Client: The target is a PRD domain-containing protein from Collinsella. Where does my 65-residue minibinder sit on it?

Consultant: Its two helices lie across a mostly helical surface that mixes nonpolar and charged side chains. Every structure and change in binding here is computed, not measured.

Client: The target sequence is: MPRGGTVVVVKRINNNAVLCVDSAGHQVVALGRGLAQATLGSELDLDLVDHTFYDVEPRYVELMRDLDLAYLEVSAQIIDMARSMLTYGLSPNIEVALADHIQFAVQRMREHIYLSTPLSYDLQQNYPLEYKIAQWALTRIDHLFEVTLPRNEIAGIAMCIINGAYSSAGAVSSDSAETQDRLLEDITRIVEETMGTAVDREGFGFARFATHVQYLIRRVATGDAIASENSGMYALAATDNPQASTCVEAIAALLMSTYQQELTDEEKLYLILHINRICSHPSANEG

The starting binder is: GEEERKKRVRKRLKFWIKYRKEQKEFIKFGKRMRKELGLTDADLENLEWMLEFFEKMIRKYRAML

This is the structural model for those sequences.
């Protein structure tokens, strides 16, 4: 065994994921069944490792605590294909973000929450490979998790892939990235003020919230919105969630002032769901 | 070194072979259960397109050994 090949377990993330440090001091997230049984400080058992991730940001490591291995495995497969087919680079964090997106979509289906994902009408035309990967992914997800996700979830999966590209974009996009980071912070502050809740920017809930808000900001910034066809679902959710509705209208005003683009009713509904999720305590529900 | 590289390539090849096996089984299942799964002609074409991609990746990784 070369001396430089040692990888040591330093923290358990969940039942199937551990945080490790390699001999060069780099942090590595390792996935595999049975890895949580490792003694902290021991050498990582490479025979148990299915996947490794380098350069995962701390907020995405926190997101992994509540992710089942099956979602991470299917996400890793989807991103393996994306990296092999697409000509642009994808962020190291995209596998975790996509896994969370898929788990949330399946959970919504099981709770009978039937929500259209915000999407551009032209997604299939403008991003044909990403759409084809997502279409394949949806059929695999349905099979593996024994659900029948709405077909509009193809767009959500495709957008996760597309957003991964912008996370790795070069210097030209840095001004746009700074604007999007500022908007994320401003939106988070609107949520804190309107909902009366402190949001832990280092917590699992924020990582989930931030991922979806960044997706929305990108969609609004490009102006590729399709007019809403959702005949009343937003109105019902807004009536049932008056605090969150007030919050969403403040966010919509901020995005209108920034990009001169309206949010669709589906986008507002999506925001209500995520705001309620980030503002809920495990047993608290004020909506 | 060269042996470390070949170990990584073999591990990746095993994943692509596993993906192909699972995809072949899923295509058989999907065709049999098409109505119950709500699969369109476009879905079935997409499943076959992805299988061909897995075959391409297997050929690629074998060539790297």
């Amino acid at each position: 065994m070369p001396r430089g090949g040692t990888v040591v377990v330093v923290k358990r993330i969940n039942n199937n994921a551990v945080l490790c440090v390699d001999s060069a001091g780099h942090q590595v997230v390792a996935l595999g069944r049975g890895l949580a049984q490792a003694t902290l400080g021991s050498e990582l058992d490479l025979d148990l490792v299915d996947h490794t991730f380098y350069d995962v940001e701390p907020r995405y490591v926190e997101l992994m605590r509540d992710l089942d291995l099956a979602y991470l495995e299917v996400s890793a497969q989807i991103i393996d294909m994306a990296r092999s087919m697409l000509t642009y680079g994808l962020s190291p964090n995209i596998e975790v973000a996509l896994a969370d997106h898929i788990q949330f979509a399946v959970q919504r289906m099981r709770e009978h929450i039937y929500l259209s994902t915000p999407l551009s009408y032209d997604l299939q035309q403008n991003y044909p490979l990403e759409y084809k990967i997502a279409q394949w992914a949806l059929t695999r997800i349905d099979h593996l998790f024994e659900v029948t996700l709405p077909r509009n979830e193809i767009a959500g999966i495709a957008m996760c892939i597309i957003n991964g590209a912008y996370s790795s974009a070069g210097a030209v996009s840095s001004d746009s990235a700074e604007t999007q980071d500022r908007l994320l912070e401003d939106i988070t502050r609107i949520v804190e003020e309107t909902m009366g809740t402190a949001v832990d920017r280092e917590g699992f809930g924020f990582a989930r919230f931030a991922t979806h808000v960044q997706y929305l900001i990108r969609r609004v910034a490009t102006g590729d919105a399709i007019a809403s066809e959702n005949s009343g679902m937003y109105a019902l959710a807004a009536t049932d969630n008056p605090q969150a509705s007030t919050c969403v209208e403040a966010i919509a005003a901020l995005l209108m002032s920034t990009y001169q683009q309206e949010l669709t009713d589906e986008e507002k509904l999506y925001l209500i769901l995520h705001i309620n999720r980030i503002c809920s305590h495990p047993s608290a529900n004020e909506g | 070194g060269e042996e470390e590289r070949k170990k990584r390539v073999r591990k990746r090849l095993k994943f692509w072979i596993k993906y192909r096996k699972e995809q072949k089984e899923f295509i058989k299942f999907g065709k049999r259960m098409r109505k119950e799964l709500g699969l369109t002609d476009a879905d079935l074409e997409n499943l076959e397109w992805m299988l061909e991609f897995f075959e391409k990746m297997i050929r690629k990784y074998r060539a790297m050994l």

Binder D43 hydrogen-bonds to target Q135 and forms a salt bridge with R151. Is D43Y neutral as far as binding goes?

Consultant: Yes, it is predicted to be about neutral, so D43 stays. The tyrosine rests against target Q135 and hydrogen-bonds to Q135, T139 and R151. That may just offset losing the salt bridge and, elsewhere, the hydrogen bonds from binder Y19 and Q23.

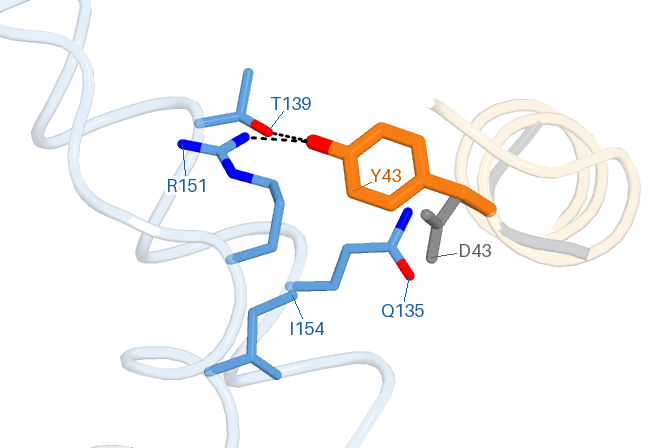
D43Y, with the old side chain gray, the new one orange, and target Q135, T139, R151 and I154 blue. In every panel, a dashed line is a polar contact in that particular model; the discussion ignores those that don't recur across predictions.

Client: Imagine a mutant with K11R, E22L, Q23G and F53P. Binder K11 grazes target V49, E22 pairs with R140, Q23 hydrogen-bonds to W136, and F53 covers M81, S84 and M85. How would its affinity compare?

Consultant: Predicted affinity is far lower, with no reliable bound arrangement. Proline and glycine may destabilize the helices while removing useful contacts, but no single replacement can be blamed.

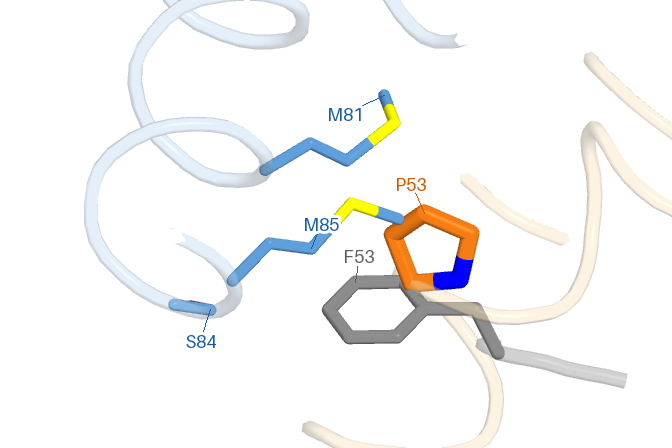
F53P, overlaid on the earlier pose beside target M81, S84 and M85.

Client: Would Q23V alone, removing that hydrogen bond to target W136, make it bind any differently?

Consultant: Yes, far more weakly in the prediction, and its placement becomes uncertain. Valine is short, has no side-chain hydrogen bonding and suits helices poorly, so glutamine's reach and polar tip probably matter here.

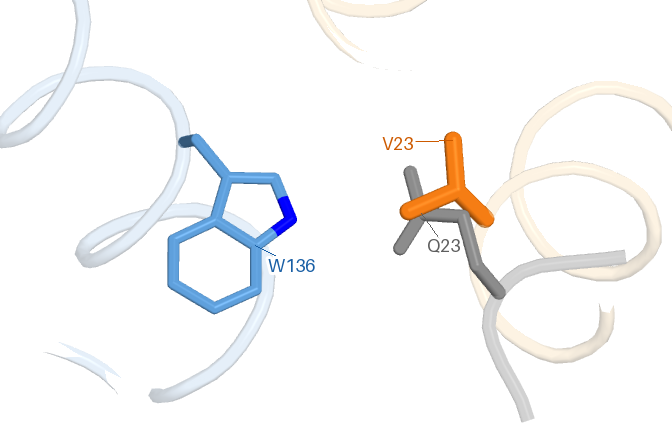
Q23V beside target W136.

Client: Binder Y19 leans on target Q77 and hydrogen-bonds to D80, while binder M50 nestles among M81, M85 and W136. Is Y19M with M50E neutral?

Consultant: No, it is predicted to be very detrimental, leaving no dependable model of the complex. Burying glutamate's charge among nonpolar side chains is a likely cost, though losing the tyrosine may contribute.

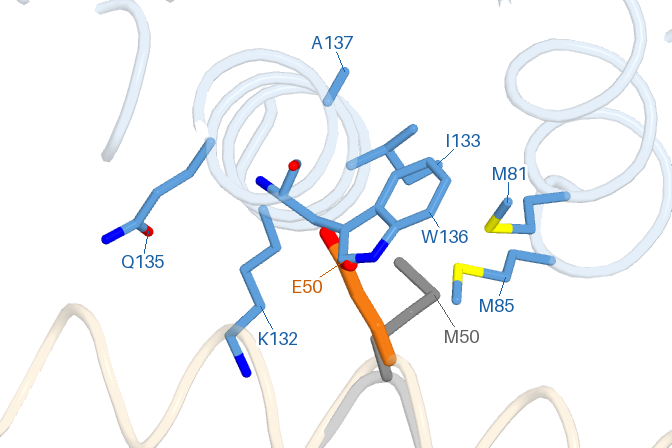
M50E, overlaid on the earlier pose near target M81, M85 and W136.

Client: Suppose a mutant differs only by K11T and F29D. Binder K11 skims target V49, and F29 lies against H143. How does affinity compare?

Consultant: It is predicted to be higher, making this the best design so far, and both replacements carry forward. Binder T11 grazes target M1, D29 only brushes H143, and D43 gains contact with T139. Polar side chains may suit these edge positions, but the contacts don't clearly explain the gain.

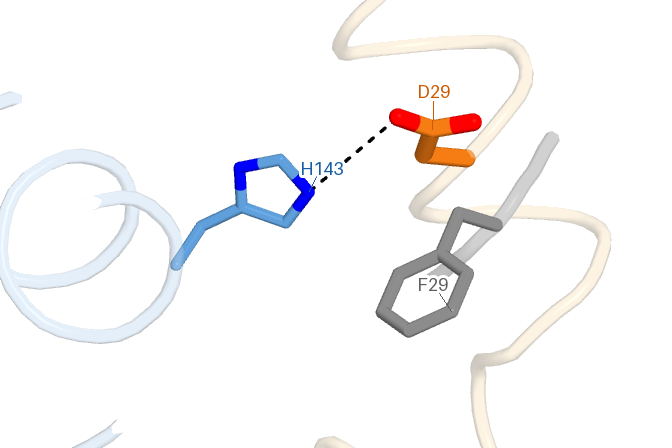
F29D beside target H143.

Client: Would R8K, F15I, W16F and M50E together change binding? Binder R8 brushes target R3, F15 grazes D50 and H51, W16 covers D80, M81 and S84, and M50 meets M81, M85 and W136.

Consultant: Yes, computed binding is far weaker, with no trustworthy placement. A charge again enters the nonpolar patch, a plausible cause, although shrinking the tryptophan could also hurt.

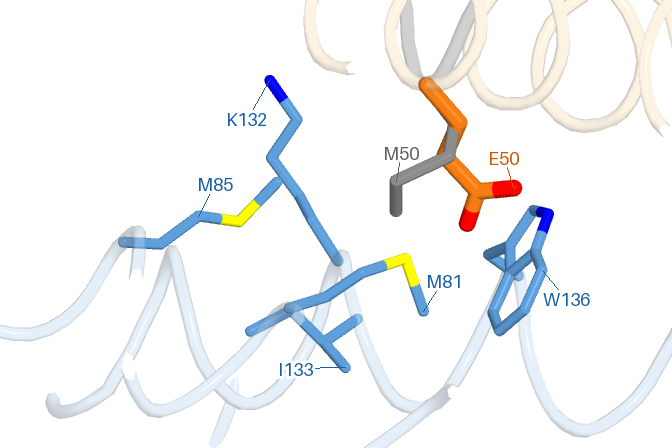
M50E, overlaid on the earlier pose among target M81, M85, K132, I133 and W136.

Client: Is combining R12D, E22K, D29E and F53G neutral? Binder R12 and E22 form salt bridges with target D80 and R140 respectively, D29 brushes H143, and F53 covers M81, S84 and M85.

Consultant: No, the predicted loss is large, and no clear complex emerges. The charge reversals would face like with like, and glycine strips away an aromatic surface. Any of these could be responsible.

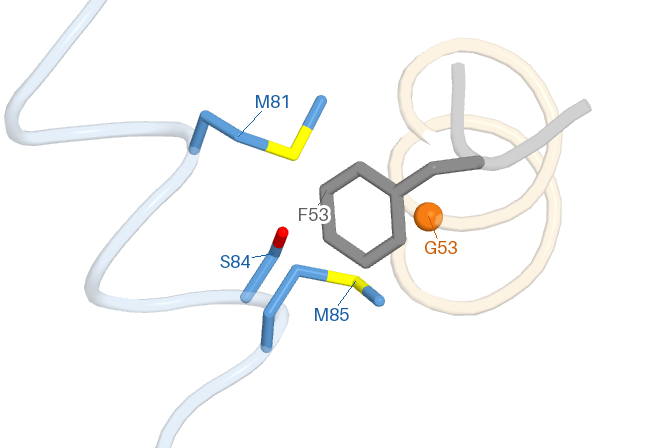
F53G beside target M81, S84 and M85.

Client: Binder F54 rests on target M81. If only F54I separates a mutant from the best design so far, how does its affinity compare?

Consultant: Predicted affinity is far higher, so I54 is kept. It still touches target M81, and binder Y19 now reaches that methionine too. The smaller nonpolar side chain may let its neighbours settle more snugly.

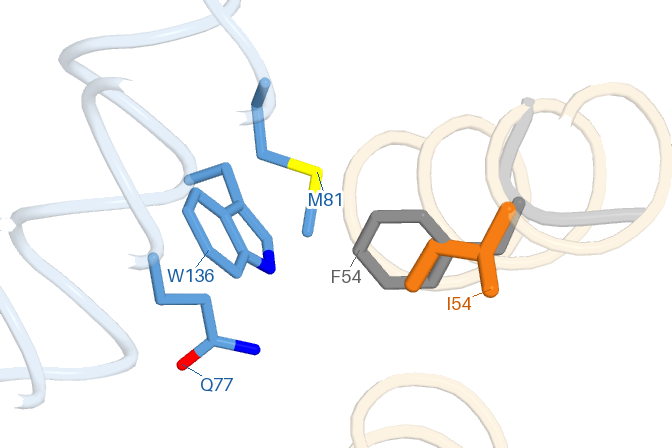
F54I with target Q77, M81 and W136.

Client: Would E2K with E22M alter binding? Binder E2 has no lasting target contact, and E22 pairs with target R140.

Consultant: Yes, binding is expected to be much weaker, and the binder has no settled position. Losing the salt bridge seems the likelier cause, though this pair doesn't isolate it.

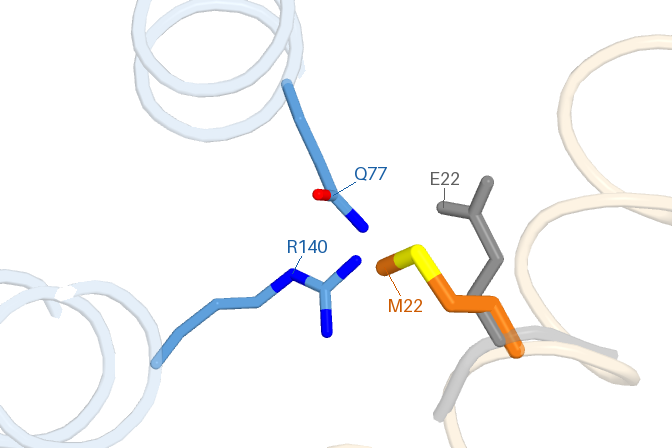
E22M, overlaid on the earlier pose beside target Q77 and R140.

Client: Is E22Q alone neutral, swapping that partner of target R140 for its amide?

Consultant: No, it is predicted to be strongly detrimental, without a credible bound arrangement. Glutamine keeps roughly the shape but drops the charge, suggesting that target R140 wants an acidic partner.

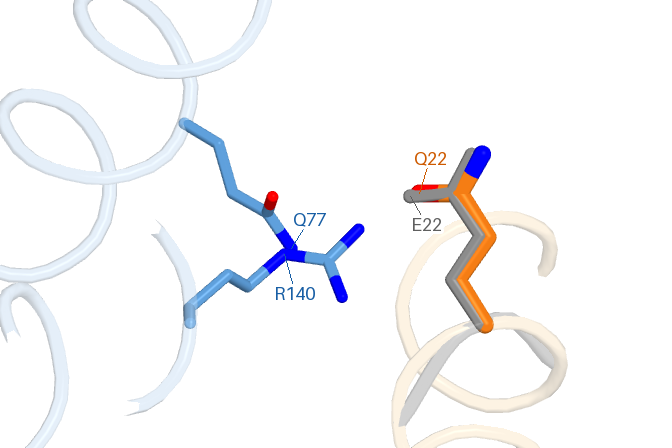
E22Q, overlaid on the earlier pose beside target Q77 and R140.

Client: Binder F26 lies across target T139, R140 and H143. Imagine changing only F26D. What happens to affinity?

Consultant: It falls steeply in the prediction, and the pose is unreliable. The ring's packing disappears, and an aspartate between binder E22 and D29 may crowd too much negative charge together.

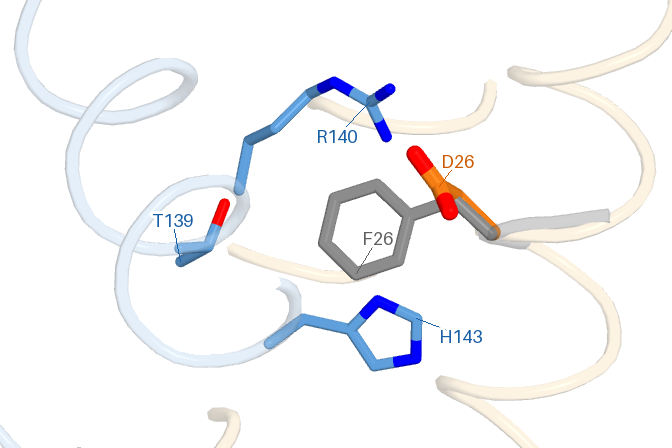
F26D, overlaid on the earlier pose near target T139, R140 and H143.

Client: In the best design so far, binder T11 makes no persistent contact, while D29 now touches and hydrogen-bonds to target H143. Would T11K with D29F bind any differently?

Consultant: Yes, far more weakly by prediction. Binder K11 grazes target M1, F29 meets H143 without the hydrogen bond, and F15 loses contact with D50. Those losses may explain it, and the direction agrees with the earlier gain from the opposite pair.

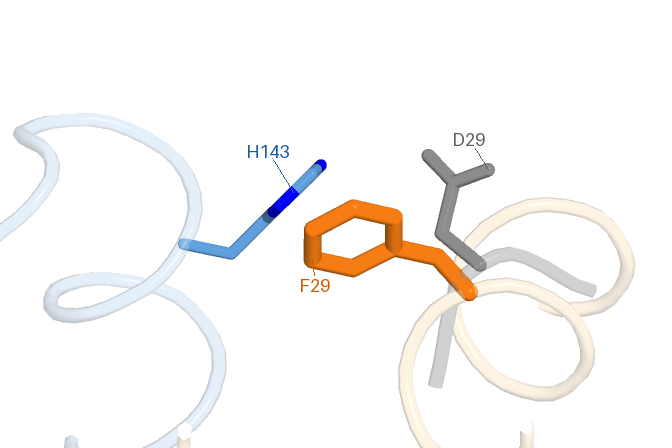
D29F beside target H143.

Client: Is the combination F15T, E22Q, F26D and D29F neutral? Binder F15 touches target D50, E22 pairs with R140, F26 covers T139, R140 and H143, and D29 hydrogen-bonds to H143.

Consultant: No, it is predicted to be beneficial, and all four enter the best design so far. Binder D26 takes over the salt bridge to target R140 and hydrogen-bonds to H143, while Q22 hydrogen-bonds to Q77 and R140. Binder F29 lies against target D142 and H143, L37 gains D142 and T148, and T15 brushes D80.

E22Q and F26D each hurt alone, so they plausibly compensate for one another: target R140 keeps an acidic partner, and with D29 also gone, the binder's acids no longer crowd. The share of each replacement remains unknown.

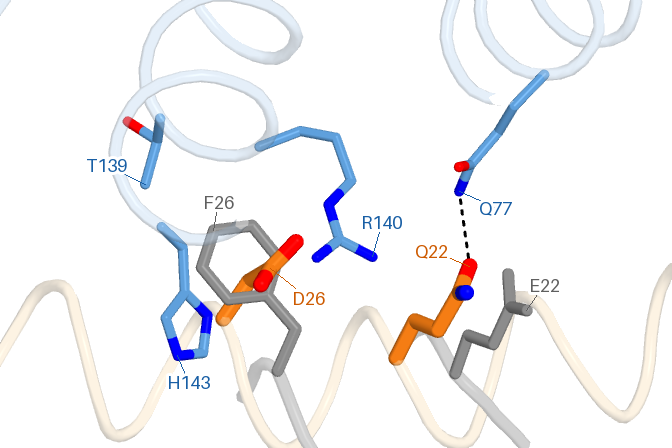
F26D and E22Q with target Q77, T139, R140 and H143.

Client: Picture a mutant with W16I, F29H, N46D and F53M. Binder W16 covers target D80, M81 and S84, F29 meets D142 and H143, N46 hydrogen-bonds to K132, and F53 touches S84 and M85. How does affinity compare?

Consultant: Modelled affinity is far lower. Binder I16 has no stable contact, H29 keeps only target H143, D46 merely skims K132 and Q135, and M53 keeps only M85. The loss probably reflects thinner contact across the interface.

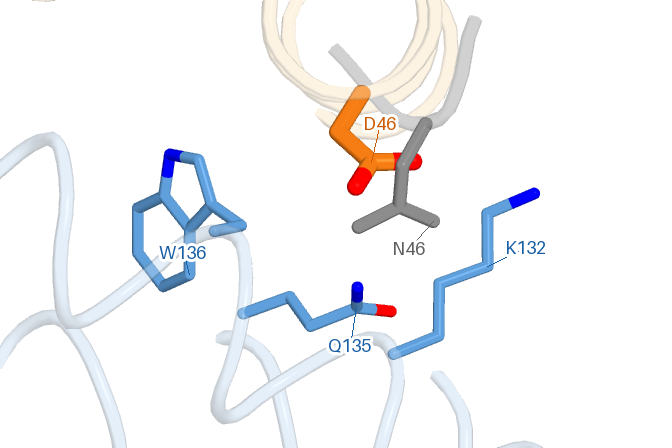
N46D near target K132, Q135 and W136.

Client: Would R12K, E25N, L47E and I54A make a difference? Binder R12 pairs with target D80, E25 brushes H143, L47 rests on T139, and I54 on M81.

Consultant: Yes, predicted binding is much weaker, in a different pose. Binder K12 only grazes target D80, and the other new residues make no sustained contact. Charging one nonpolar position and trimming another may undermine the helix's seating, though the effects can't be separated.

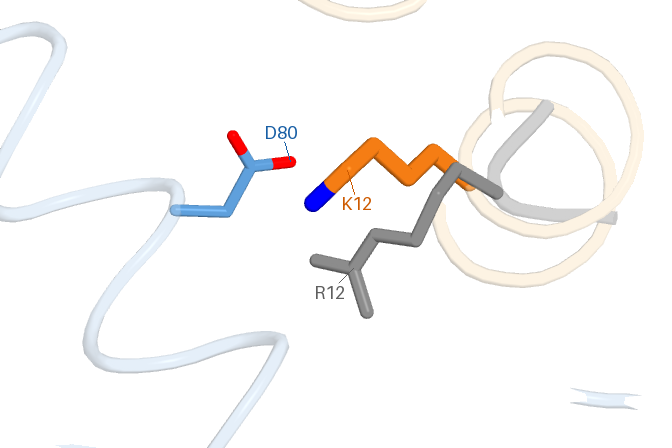
R12K beside target D80, with the old binder overlaid on the new pose.

Client: Binder Y19 lies along target Q77, D80 and M81, hydrogen-bonding to D80, and F53 touches S84 and M85. Is Y19L with F53Y neutral?

Consultant: Yes, roughly neutral in the prediction, so neither is kept. Binder L19 only skims target Q77, M81 and W136, while Y53 covers M81, S84 and M85 and hydrogen-bonds to S84. A gain at one position may balance a loss at the other.

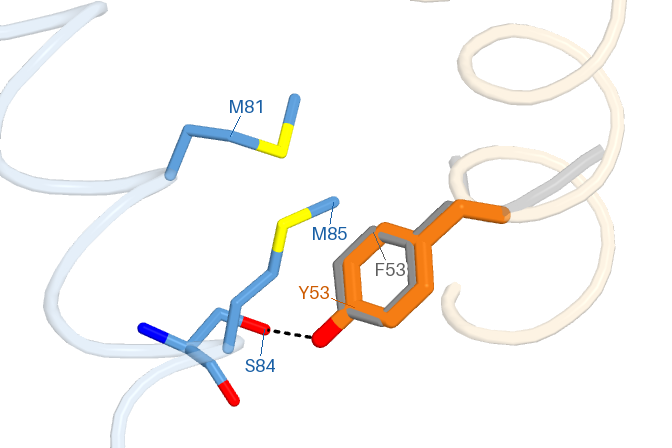
F53Y with target M81, S84 and M85.

Client: Imagine Y19R, E25Y, L37P and I54K together. Binder Y19 has those same contacts, E25 brushes target H143, L37 meets D142 and T148, and I54 touches M81. How would affinity compare?

Consultant: It is computed to be far lower, and the pose shifts. Binder R19 forms a salt bridge with target D80, Y25 meets H143 and K54 lies against M81, while P37 loses touch. Proline in a helix and a charge beside methionine probably outweigh the new contacts.

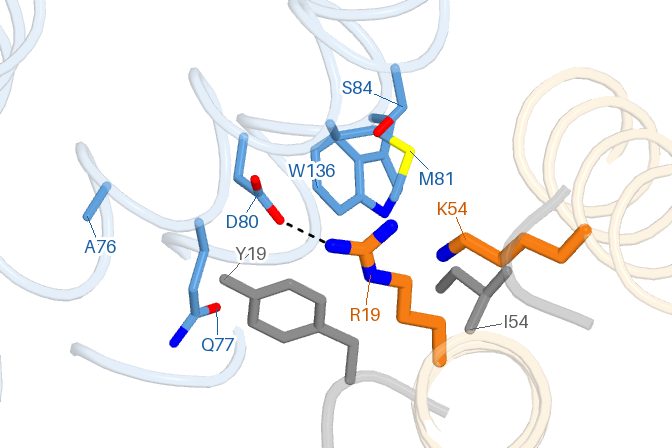
Y19R and I54K near target Q77, D80, M81 and W136.

Client: Which design ranks best overall?

Consultant: The one carrying K11T, F15T, E22Q, F26D and F54I, with position 29 back to phenylalanine. It is predicted to bind far better than the start, with a confidently modelled interface.

Its sequence is: GEEERKKRVRTRLKTWIKYRKQQKEDIKFGKRMRKELGLTDADLENLEWMLEFIEKMIRKYRAML

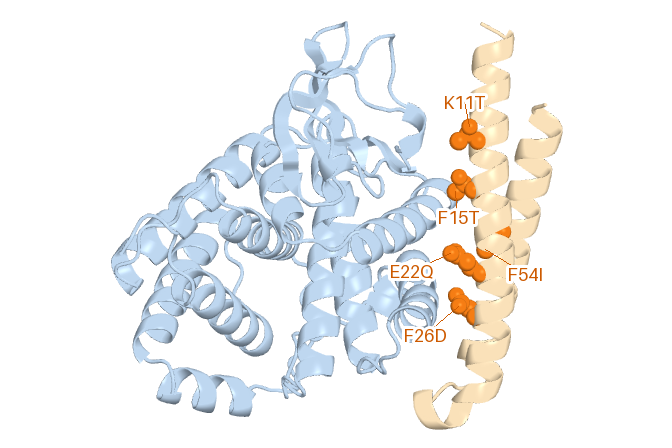
The whole final complex, with the target pale blue, the binder pale orange, and side chains that differ from the start as orange spheres.

Client: So what does this target want from a binder?

Consultant: The predictions favor nonpolar cover around target M81, M85 and W136, supplied by binder W16, W49, M50, F53, I54 and M57. The clearest evidence is at 54, where isoleucine outranks phenylalanine. The others are inferred from contacts or combined replacements.

Around that patch they favor matched polar partners: binder R12 and Y19 for target D80, Q23 for W136, N46 for K132, and D43 for Q135 and R151. Tyrosine is tolerated at 43, as is L19 together with Y53. Target R140 appears to want an acid nearby, either binder E22 alongside F26 or, in the best combination, D26 alongside Q22 and F29.

They disfavor valine at 23 and leaving target R140 without an acidic partner. Less directly, they argue against clustering acids at binder 22, 26 and 29, placing charges in the nonpolar patch, stripping its large side chains, or putting proline or glycine in the helices.